# Side-chain choices for a nanobody against a RelE/ParE family toxin

The target is a type II toxin-antitoxin system RelE/ParE family toxin from Bacteroidota.

Target sequence: MVEVIWTKKALGQLERAVKYIQDEQGTSYAKIVLNKILDSTELLENHPNIGTIEPLLKHKKSEYRFLVVWSYKIIYRMTKSKVVISRVFHTSRDPKKLKGI

Starting nanobody, numbered sequentially along the chain: QVQLVESGGGMVQPGGSLRLSCAASGFTLGYGRMAWVRRAPGKGPEWVSTISLVFSFTYYADSVKGRFTISRDNAKNTLYLQMNSLKPEDTALYYCARGRGGGSQYNVGGMDYWGQGTQVTVSS

The predicted pose of the binder on its target:
């Protein structure tokens, strides 16, 4: 079991996504989406390799992978002992949201 | 090191109010979830309320809905439970707990840190 941690940027992106969903589709749906994203990233504790290797980041020193949870892409990188959630964004914003990673 | 310290318990008459606090140290209340769980005499743990730390969505057990309010103050790194209209069946040792995921907002599973508890006694 590896530790899953979140970068400040990823948490901010998650918060903005949840706010957007709440404003557009209501609080009940925003709660559902938040819980699904958190449950999906929690699975990485025991299954860190279930995400797809991110081809646009193959050149990086760390191995980057992603999960897709409904319309949201979650980018994470792997270290020896940790999974680091690095980006969370709507799939229509790919590849713009990989800039600067 | 992560520590959770509950306070604010005590004895109160039925219909009274108490405000519980949970001071967190060794981590920032920035993600995951925190919960209040209670253990009444002779019973197992019962989930009371959860707050998601991203966006502060709140969840309540049916037995406390409308009477209890969970909240947090990130500047003080503190979780609260405002308990109003207390009943004798609310008598229990109240714990705060921390978890990382979204699953378990309706139960005690997936909590990785626990406090020592604060006693709430509701009696005439």
């Amino acid at each position: 079991m590896v530790e899953v941690i979140w970068t400040k940027k990823a948490l901010g992106q998650l918060e903005r996504a949840v706010k957007y969903i709440q404003d557009e589709q209501g609080t009940s749906y925003a709660k559902i989406v938040l819980n699904k994203i958190l449950d999906s990233t929690e699975l990485l504790e025991n299954h860190p390799n279930i995400g797809t290797i991110e081809p646009l980041l193959k050149h990086k020193k760390s191995e980057y992978r992603f999960l897709v949870v409904w319309s949201y892409k979650i980018i994470y990188r792997m270290t020896k002992s940790k999974v680091v959630i690095s980006r969370v964004f709507h799939t229509s914003r790919d590849p713009k949201k990989l800039k600067g990673i | 090191q992560v520590q959770l310290v509950e306070s604010g318990g005590g004895m109160v008459q039925p219909g009274g109010s108490l405000r519980l606090s949970c001071a967190a140290s060794g981590f920032t209340l920035g993600y995951g979830r925190m919960a209040w769980v209670r253990r009444a005499p002779g019973k197992g743990p019962e989930w009371v309320s959860t707050i998601s730390l991203v966006f502060s969505f709140t969840y309540y057990a049916d037995s406390v809905k409308g009477r209890f309010t969970i909240s947090r103050d990130n500047a003080k790194n503190t979780l609260y439970l405002q308990m109003n209209s207390l009943k004798p069946e609310d008598t229990a040792l109240y714990y705060c707990a921390r978890g990382r995921g979204g699953g378990s907002q309706y139960n005690v599973g997936g909590m990785d840190y626990w406090g020592q508890g604060t006693q709430v006694t509701v009696s005439s």

All structures and binding outcomes here are computational predictions, and none has been measured.

## 1. Y59K and G101Y

The binder's Y59, in CDR2, rests against target K31 and hydrogen-bonds to N35, while G101, in CDR3, grazes target L38, D39 and E42. What happens with Y59K and G101Y?

The modelled interface deteriorates, and the starting sequence remains the working design. The variant has no reliable pose to inspect. Lysine might repel target K31, or tyrosine might crowd the loop, but this step cannot separate the two.

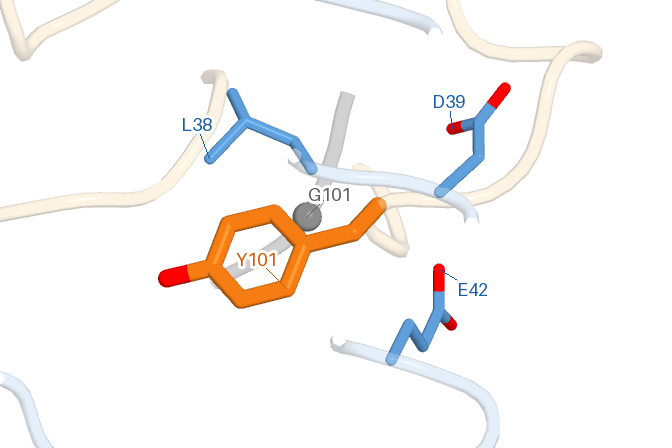
G101Y beside target L38, D39 and E42, with the old side chain gray, the new one orange and target residues blue. The close-ups each come from a single predicted structure, whose polar contacts are dashed; a bond that most other predictions lack is treated as absent in the text.

## 2. Y31L and G103R

In CDR1, Y31 lies against target W6 and L11, while in CDR3 the G103 backbone hydrogen-bonds to target D39. How do Y31L and G103R fare?

Predicted affinity is about the same, and neither replacement is kept. Leucine retains only target W6, R103 finds no lasting partner, and binder F55 leaves target Q22. Meanwhile binder R33 reaches target L38 and forms salt bridges with D39 and E42, perhaps offsetting those losses.

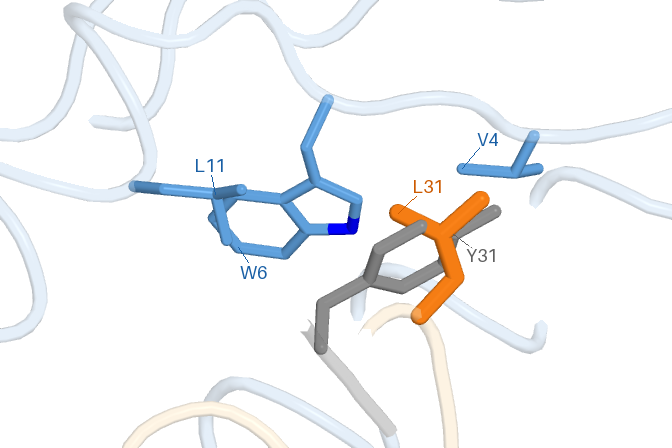
Y31L with target V4, W6 and L11.

## 3. F57E and G101A

The ring of CDR2's F57 sits among target V18, T27, A30, K31 and L34, and binder G101 skims target L38, D39 and E42. What follows from F57E with G101A?

Predicted affinity is lower, so the working design stands. The variant cannot be placed with confidence. Burying a carboxylate in a largely nonpolar patch is the likely cost, although alanine could also restrict CDR3.

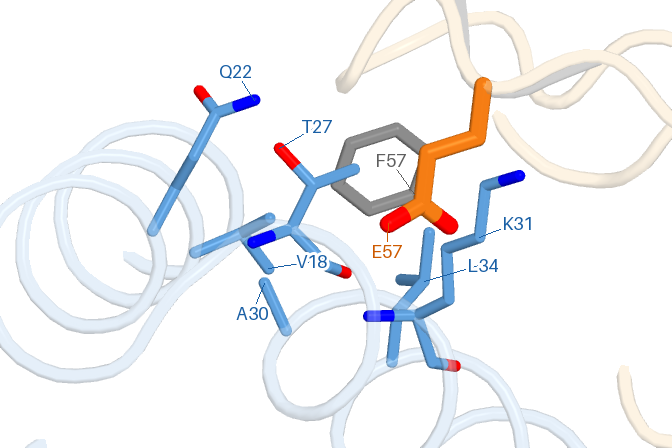
F57E laid onto the earlier pose, with target V18, Q22, T27, A30, K31 and L34.

## 4. R100M

CDR3's R100 makes only glancing contact with target V4 and E45. What does removing its charge with R100M do?

The modelled interface is rated much as before, and arginine stays. Methionine just brushes target E42. Binder R33 engages target N35, L38 and D39, while binder G103 loses its bond to D39. The loops seem to trade contacts for little net effect.

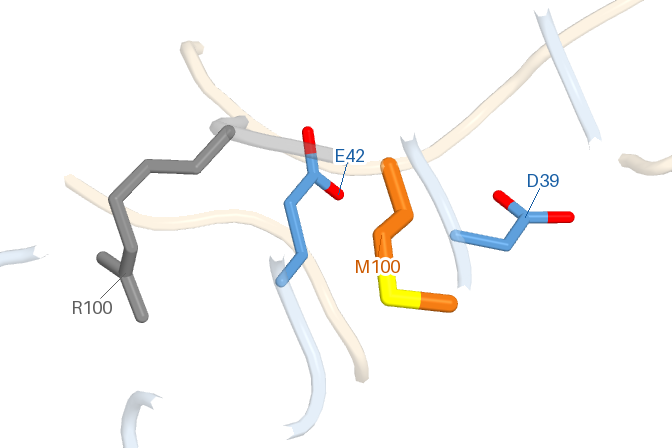
R100M near target D39 and E42, with the old binder laid onto the new pose.

## 5. F57Y

Binder F57 nestles against target V18, T27, A30, K31 and L34. What comes of giving its ring a hydroxyl, through F57Y?

The modelled interface improves, and F57Y enters the working design. Tyrosine keeps those neighbours except T27, and both touches and hydrogen-bonds to target Q22. Binder R33 and G103 trade contacts as in step 4. Since that trade brought no benefit there, the link to Q22 is the likelier explanation.

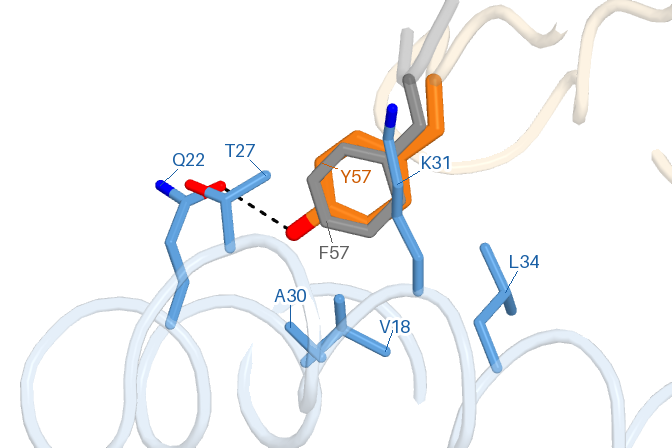
F57Y among target V18, Q22, T27, A30, K31 and L34.

## 6. Y57W and T58E

Binder Y57 now covers the patch around target V18 and L34 and bonds to Q22. Next door, the T58 backbone hydrogen-bonds to target K31. Where do Y57W and T58E lead?

They lead to lower predicted affinity, and both are dropped. Tryptophan holds the nonpolar patch but loses target Q22, as does binder F55, and binder Y31 loses a bond to the target V4 backbone. E58 keeps the backbone bond. The bulkier ring may shift the binder, though the added charge could also matter.

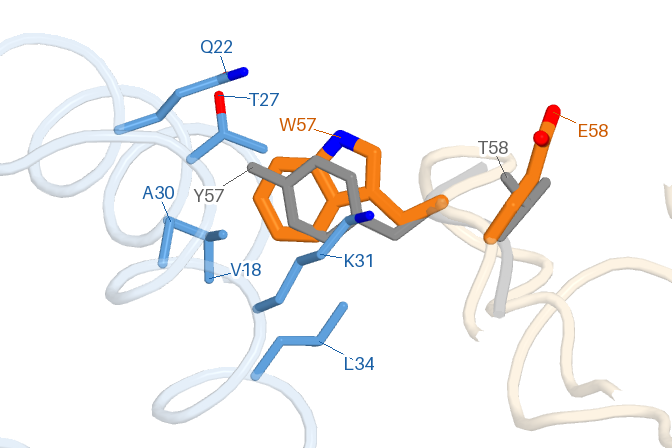
Y57W and T58E with target V18, Q22, T27, A30, K31 and L34.

## 7. Y31W and G102S

In the working design, Y31 touches target I5, W6 and L11 and hydrogen-bonds to the V4 backbone. Binder G102 bonds through its backbone to target D39. What should we expect of Y31W and G102S?

Predicted affinity is higher, and both replacements are carried forward. Tryptophan spans target V4, W6, L38 and E42, while serine merely grazes D39. A broad ring bridging the target's strand and helix plausibly outweighs the lost bond to D39, but neither replacement is tested alone.

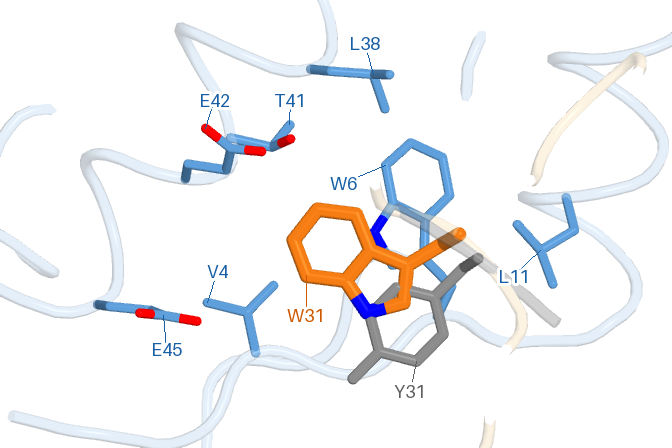
Y31W with target V4, W6, L11, L38, T41, E42 and E45.

## 8. S52D and Y57F

CDR2's S52 scarcely reaches target L34, N35 and L38, while Y57 sits on its helical patch, bonded to target Q22. How does S52D combine with Y57F?

The modelled interface improves, and the working design takes both. D52 settles against target L34, and F57 keeps the patch but gives up Q22. Binder V54 gains contact with target L34, and binder F55 with target E15.

Tyrosine alone outperformed phenylalanine in step 5, so the benefit here may come from aspartate reseating CDR2, or from a ring preference that depends on its surroundings.

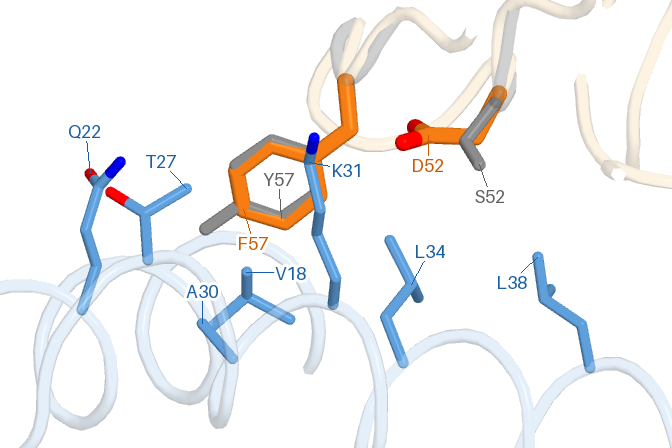
Y57F and S52D with target V18, Q22, T27, A30, K31, L34 and L38.

## 9. R33Y

CDR1's R33 lies along target L38, hydrogen-bonds to N35 and forms salt bridges with D39 and E42. What is the effect of R33Y?

Predicted affinity is far lower, so arginine is retained. No dependable pose emerges, but the loss belongs to this single replacement. Tyrosine can pack and hydrogen-bond, yet it lacks the positive charge that probably suits this acidic stretch of helix.

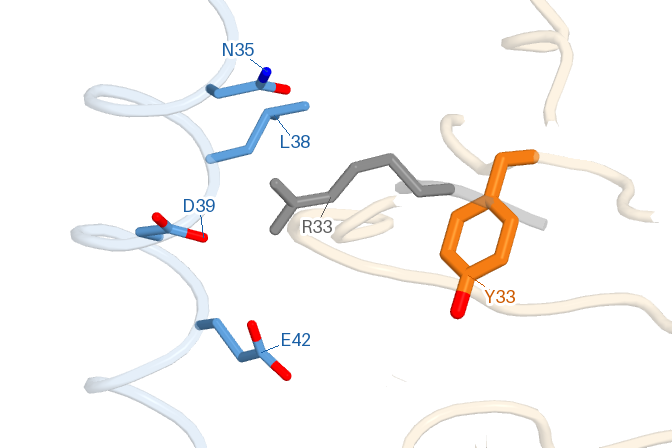
R33Y with target N35, L38, D39 and E42.

## 10. G30Y and R98G

G30 in CDR1 lightly touches target L11, and R98 at the base of CDR3 has no consistent target contact. What do G30Y and R98G bring?

The modelled interface deteriorates sharply, and the pair is discarded. The pose is uncertain, and the old contacts do not explain the result. One possibility is that these residues help shape the loops that do bind.

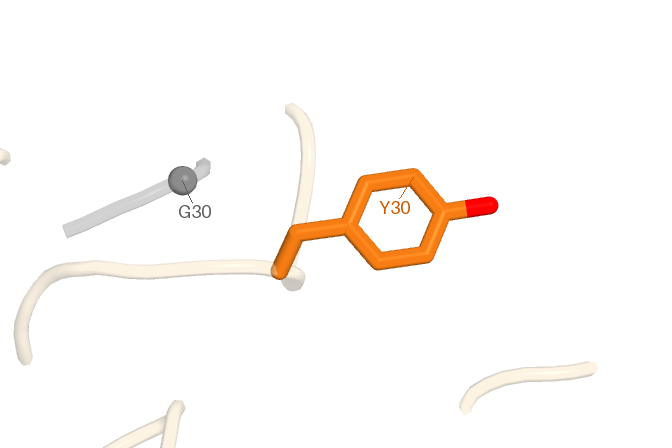
G30Y, with no target residue close enough to be drawn.

## 11. F57Q and Y59E

Binder F57 and Y59 both lean on target K31, with F57 also covering V18, T27, A30 and L34, and Y59 bonding to N35. How does the design respond to F57Q and Y59E?

Much lower predicted affinity leaves the working design as it is. Glutamate could in principle pair with target K31, but no trustworthy pose supports that. Stripping both rings from CDR2 probably removes packing that flexible polar chains cannot replace.

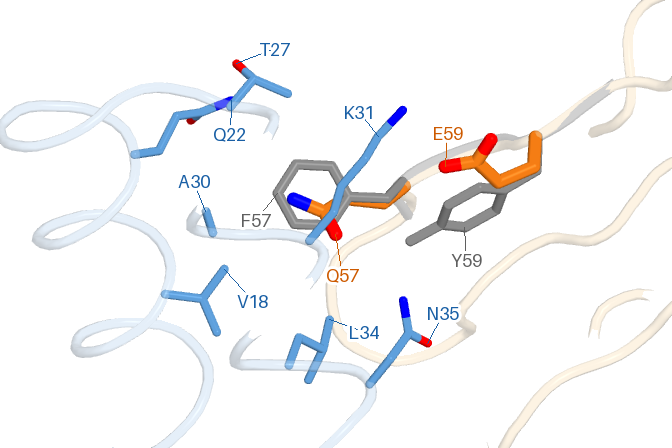
F57Q and Y59E laid onto the earlier pose, with target V18, Q22, T27, A30, K31, L34 and N35.

## 12. Y59T

Binder Y59 lies against target K31 and hydrogen-bonds to N35. What happens with Y59T, which puts a hydroxyl on a shorter side chain?

The modelled interface deteriorates greatly, and tyrosine stays. Threonine makes no sustained target contact, presumably because it cannot reach. Binder R100 now rests on target E45, but binder D112 also approaches that glutamate, which may add repulsion.

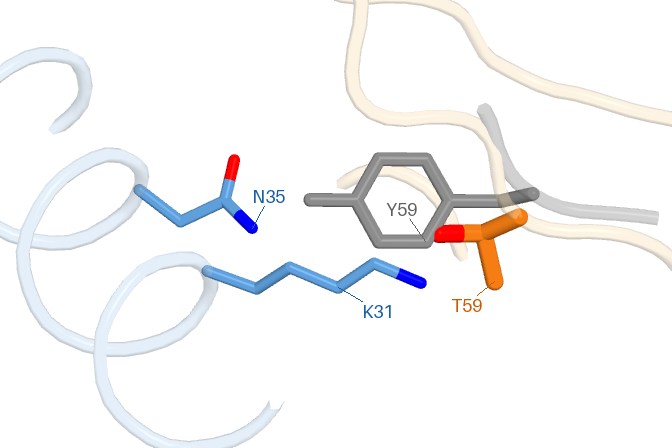
Y59T with target K31 and N35.

## 13. W31T and R33Y

Binder W31 covers target V4, W6, L38 and E42 and bonds to the V4 backbone, while binder R33 engages target N35, L38, D39 and E42. What results from W31T with R33Y?

Predicted affinity is much lower, and neither is adopted. Threonine keeps only target W6 and L38, and tyrosine has no stable partner. Binder D52 loses target L34 and binder G101 loses a backbone bond to target E42, although binder S102 picks up target N35. R33Y was very costly alone, so threonine's share is unclear.

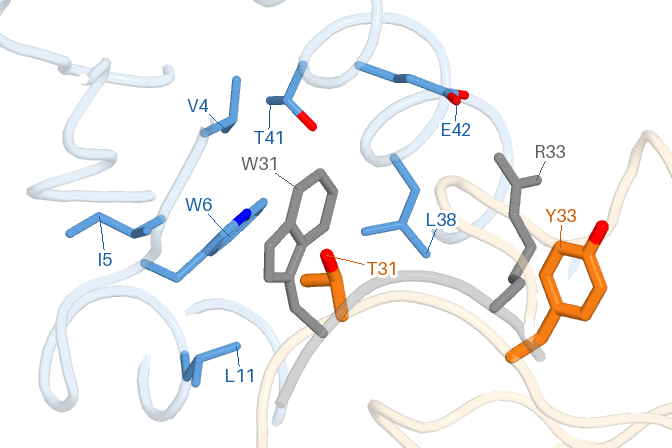
W31T and R33Y with target V4, I5, W6, L11, L38, T41 and E42.

## 14. V54D and S102T

CDR2's V54 tucks against target L14 and L34, while CDR3's S102 brushes target D39. How do V54D and S102T turn out?

The modelled interface deteriorates severely, and the working design is unchanged. No convincing pose is found. Pressing a charge against leucines seems likelier to hurt than adding a methyl group at the rim, though the effects are not separated.

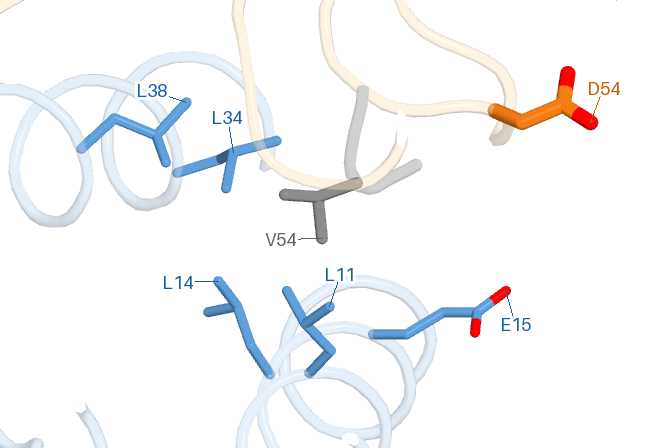
V54D laid onto the earlier pose, with target L11, L14, E15, L34 and L38.

## 15. W31Q and Y59R

Binder W31 bridges target V4 and W6 to L38 and E42, and binder Y59 meets target K31 and N35. What do W31Q and Y59R do?

They give far lower predicted affinity and are set aside. The binder's placement is unresolved. Both new side chains can hydrogen-bond, but neither offers an aromatic face, and arginine may also repel target K31.

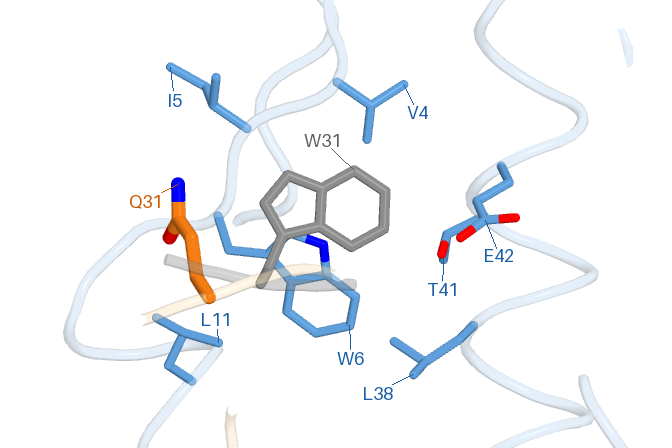
W31Q with target V4, I5, W6, L11, L38, T41 and E42.

## 16. Y59G and G101E

Binder Y59 contacts target K31 and N35, while the binder's G101 backbone hydrogen-bonds to target E42. What is the result of Y59G with G101E?

The modelled interface deteriorates steeply, and neither replacement is kept. G59 hardly reaches target K31, which instead forms a salt bridge with binder E101. That pairing apparently cannot make up for the missing ring and backbone bond, consistent with the cost of losing tyrosine in step 12.

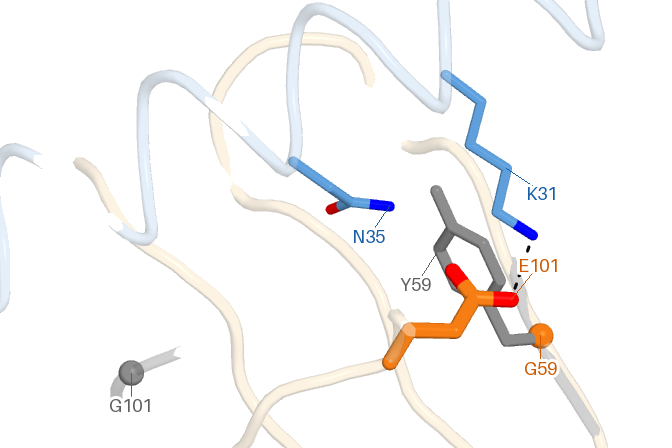
G101E and Y59G near target K31 and N35, with the old binder laid onto the new pose.

## What the predictions favor

The best design is the one from step 8. It differs from the start by Y31W, S52D and G102S, with position 57 back at phenylalanine. Its interface is confidently modelled, and its predicted affinity is far higher than the start's.

Final sequence: QVQLVESGGGMVQPGGSLRLSCAASGFTLGWGRMAWVRRAPGKGPEWVSTIDLVFSFTYYADSVKGRFTISRDNAKNTLYLQMNSLKPEDTALYYCARGRGSGSQYNVGGMDYWGQGTQVTVSS

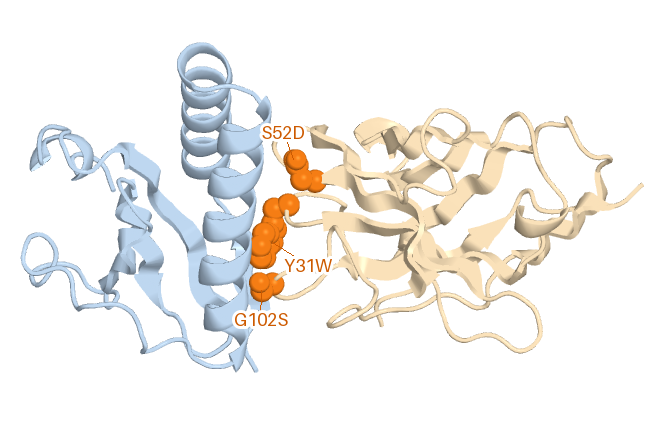
The final complex, with the target pale blue, the binder pale orange and side chains that differ from the start as orange spheres.

In CDR1, the predictions favor a broad aromatic ring at 31, reaching from target W6 to L38, and arginine at 33 facing target D39 and E42. In CDR2, they favor nonpolar V54 against target L14 and L34, phenylalanine or tyrosine at 57 over target V18, A30 and L34, and tyrosine at 59 for target K31 and N35. Single replacements give the clearest support to binder R33 and Y59, whereas W31, D52 and S102 are favored only as members of pairs.

Binder F55 extends the modelled contact along target E15 to Q22, and the T58 backbone bonds to target K31. In CDR3, R100, G101 and Q105 meet target E45, E42 and N35 respectively.

The predictions disfavor tyrosine in place of binder R33, and every tested variant lacking Y59. Paired replacements also argue against acidic side chains at 54 or 57, glutamine at 31 or 57, and changing G30 and R98 together, however little those residues touch the target.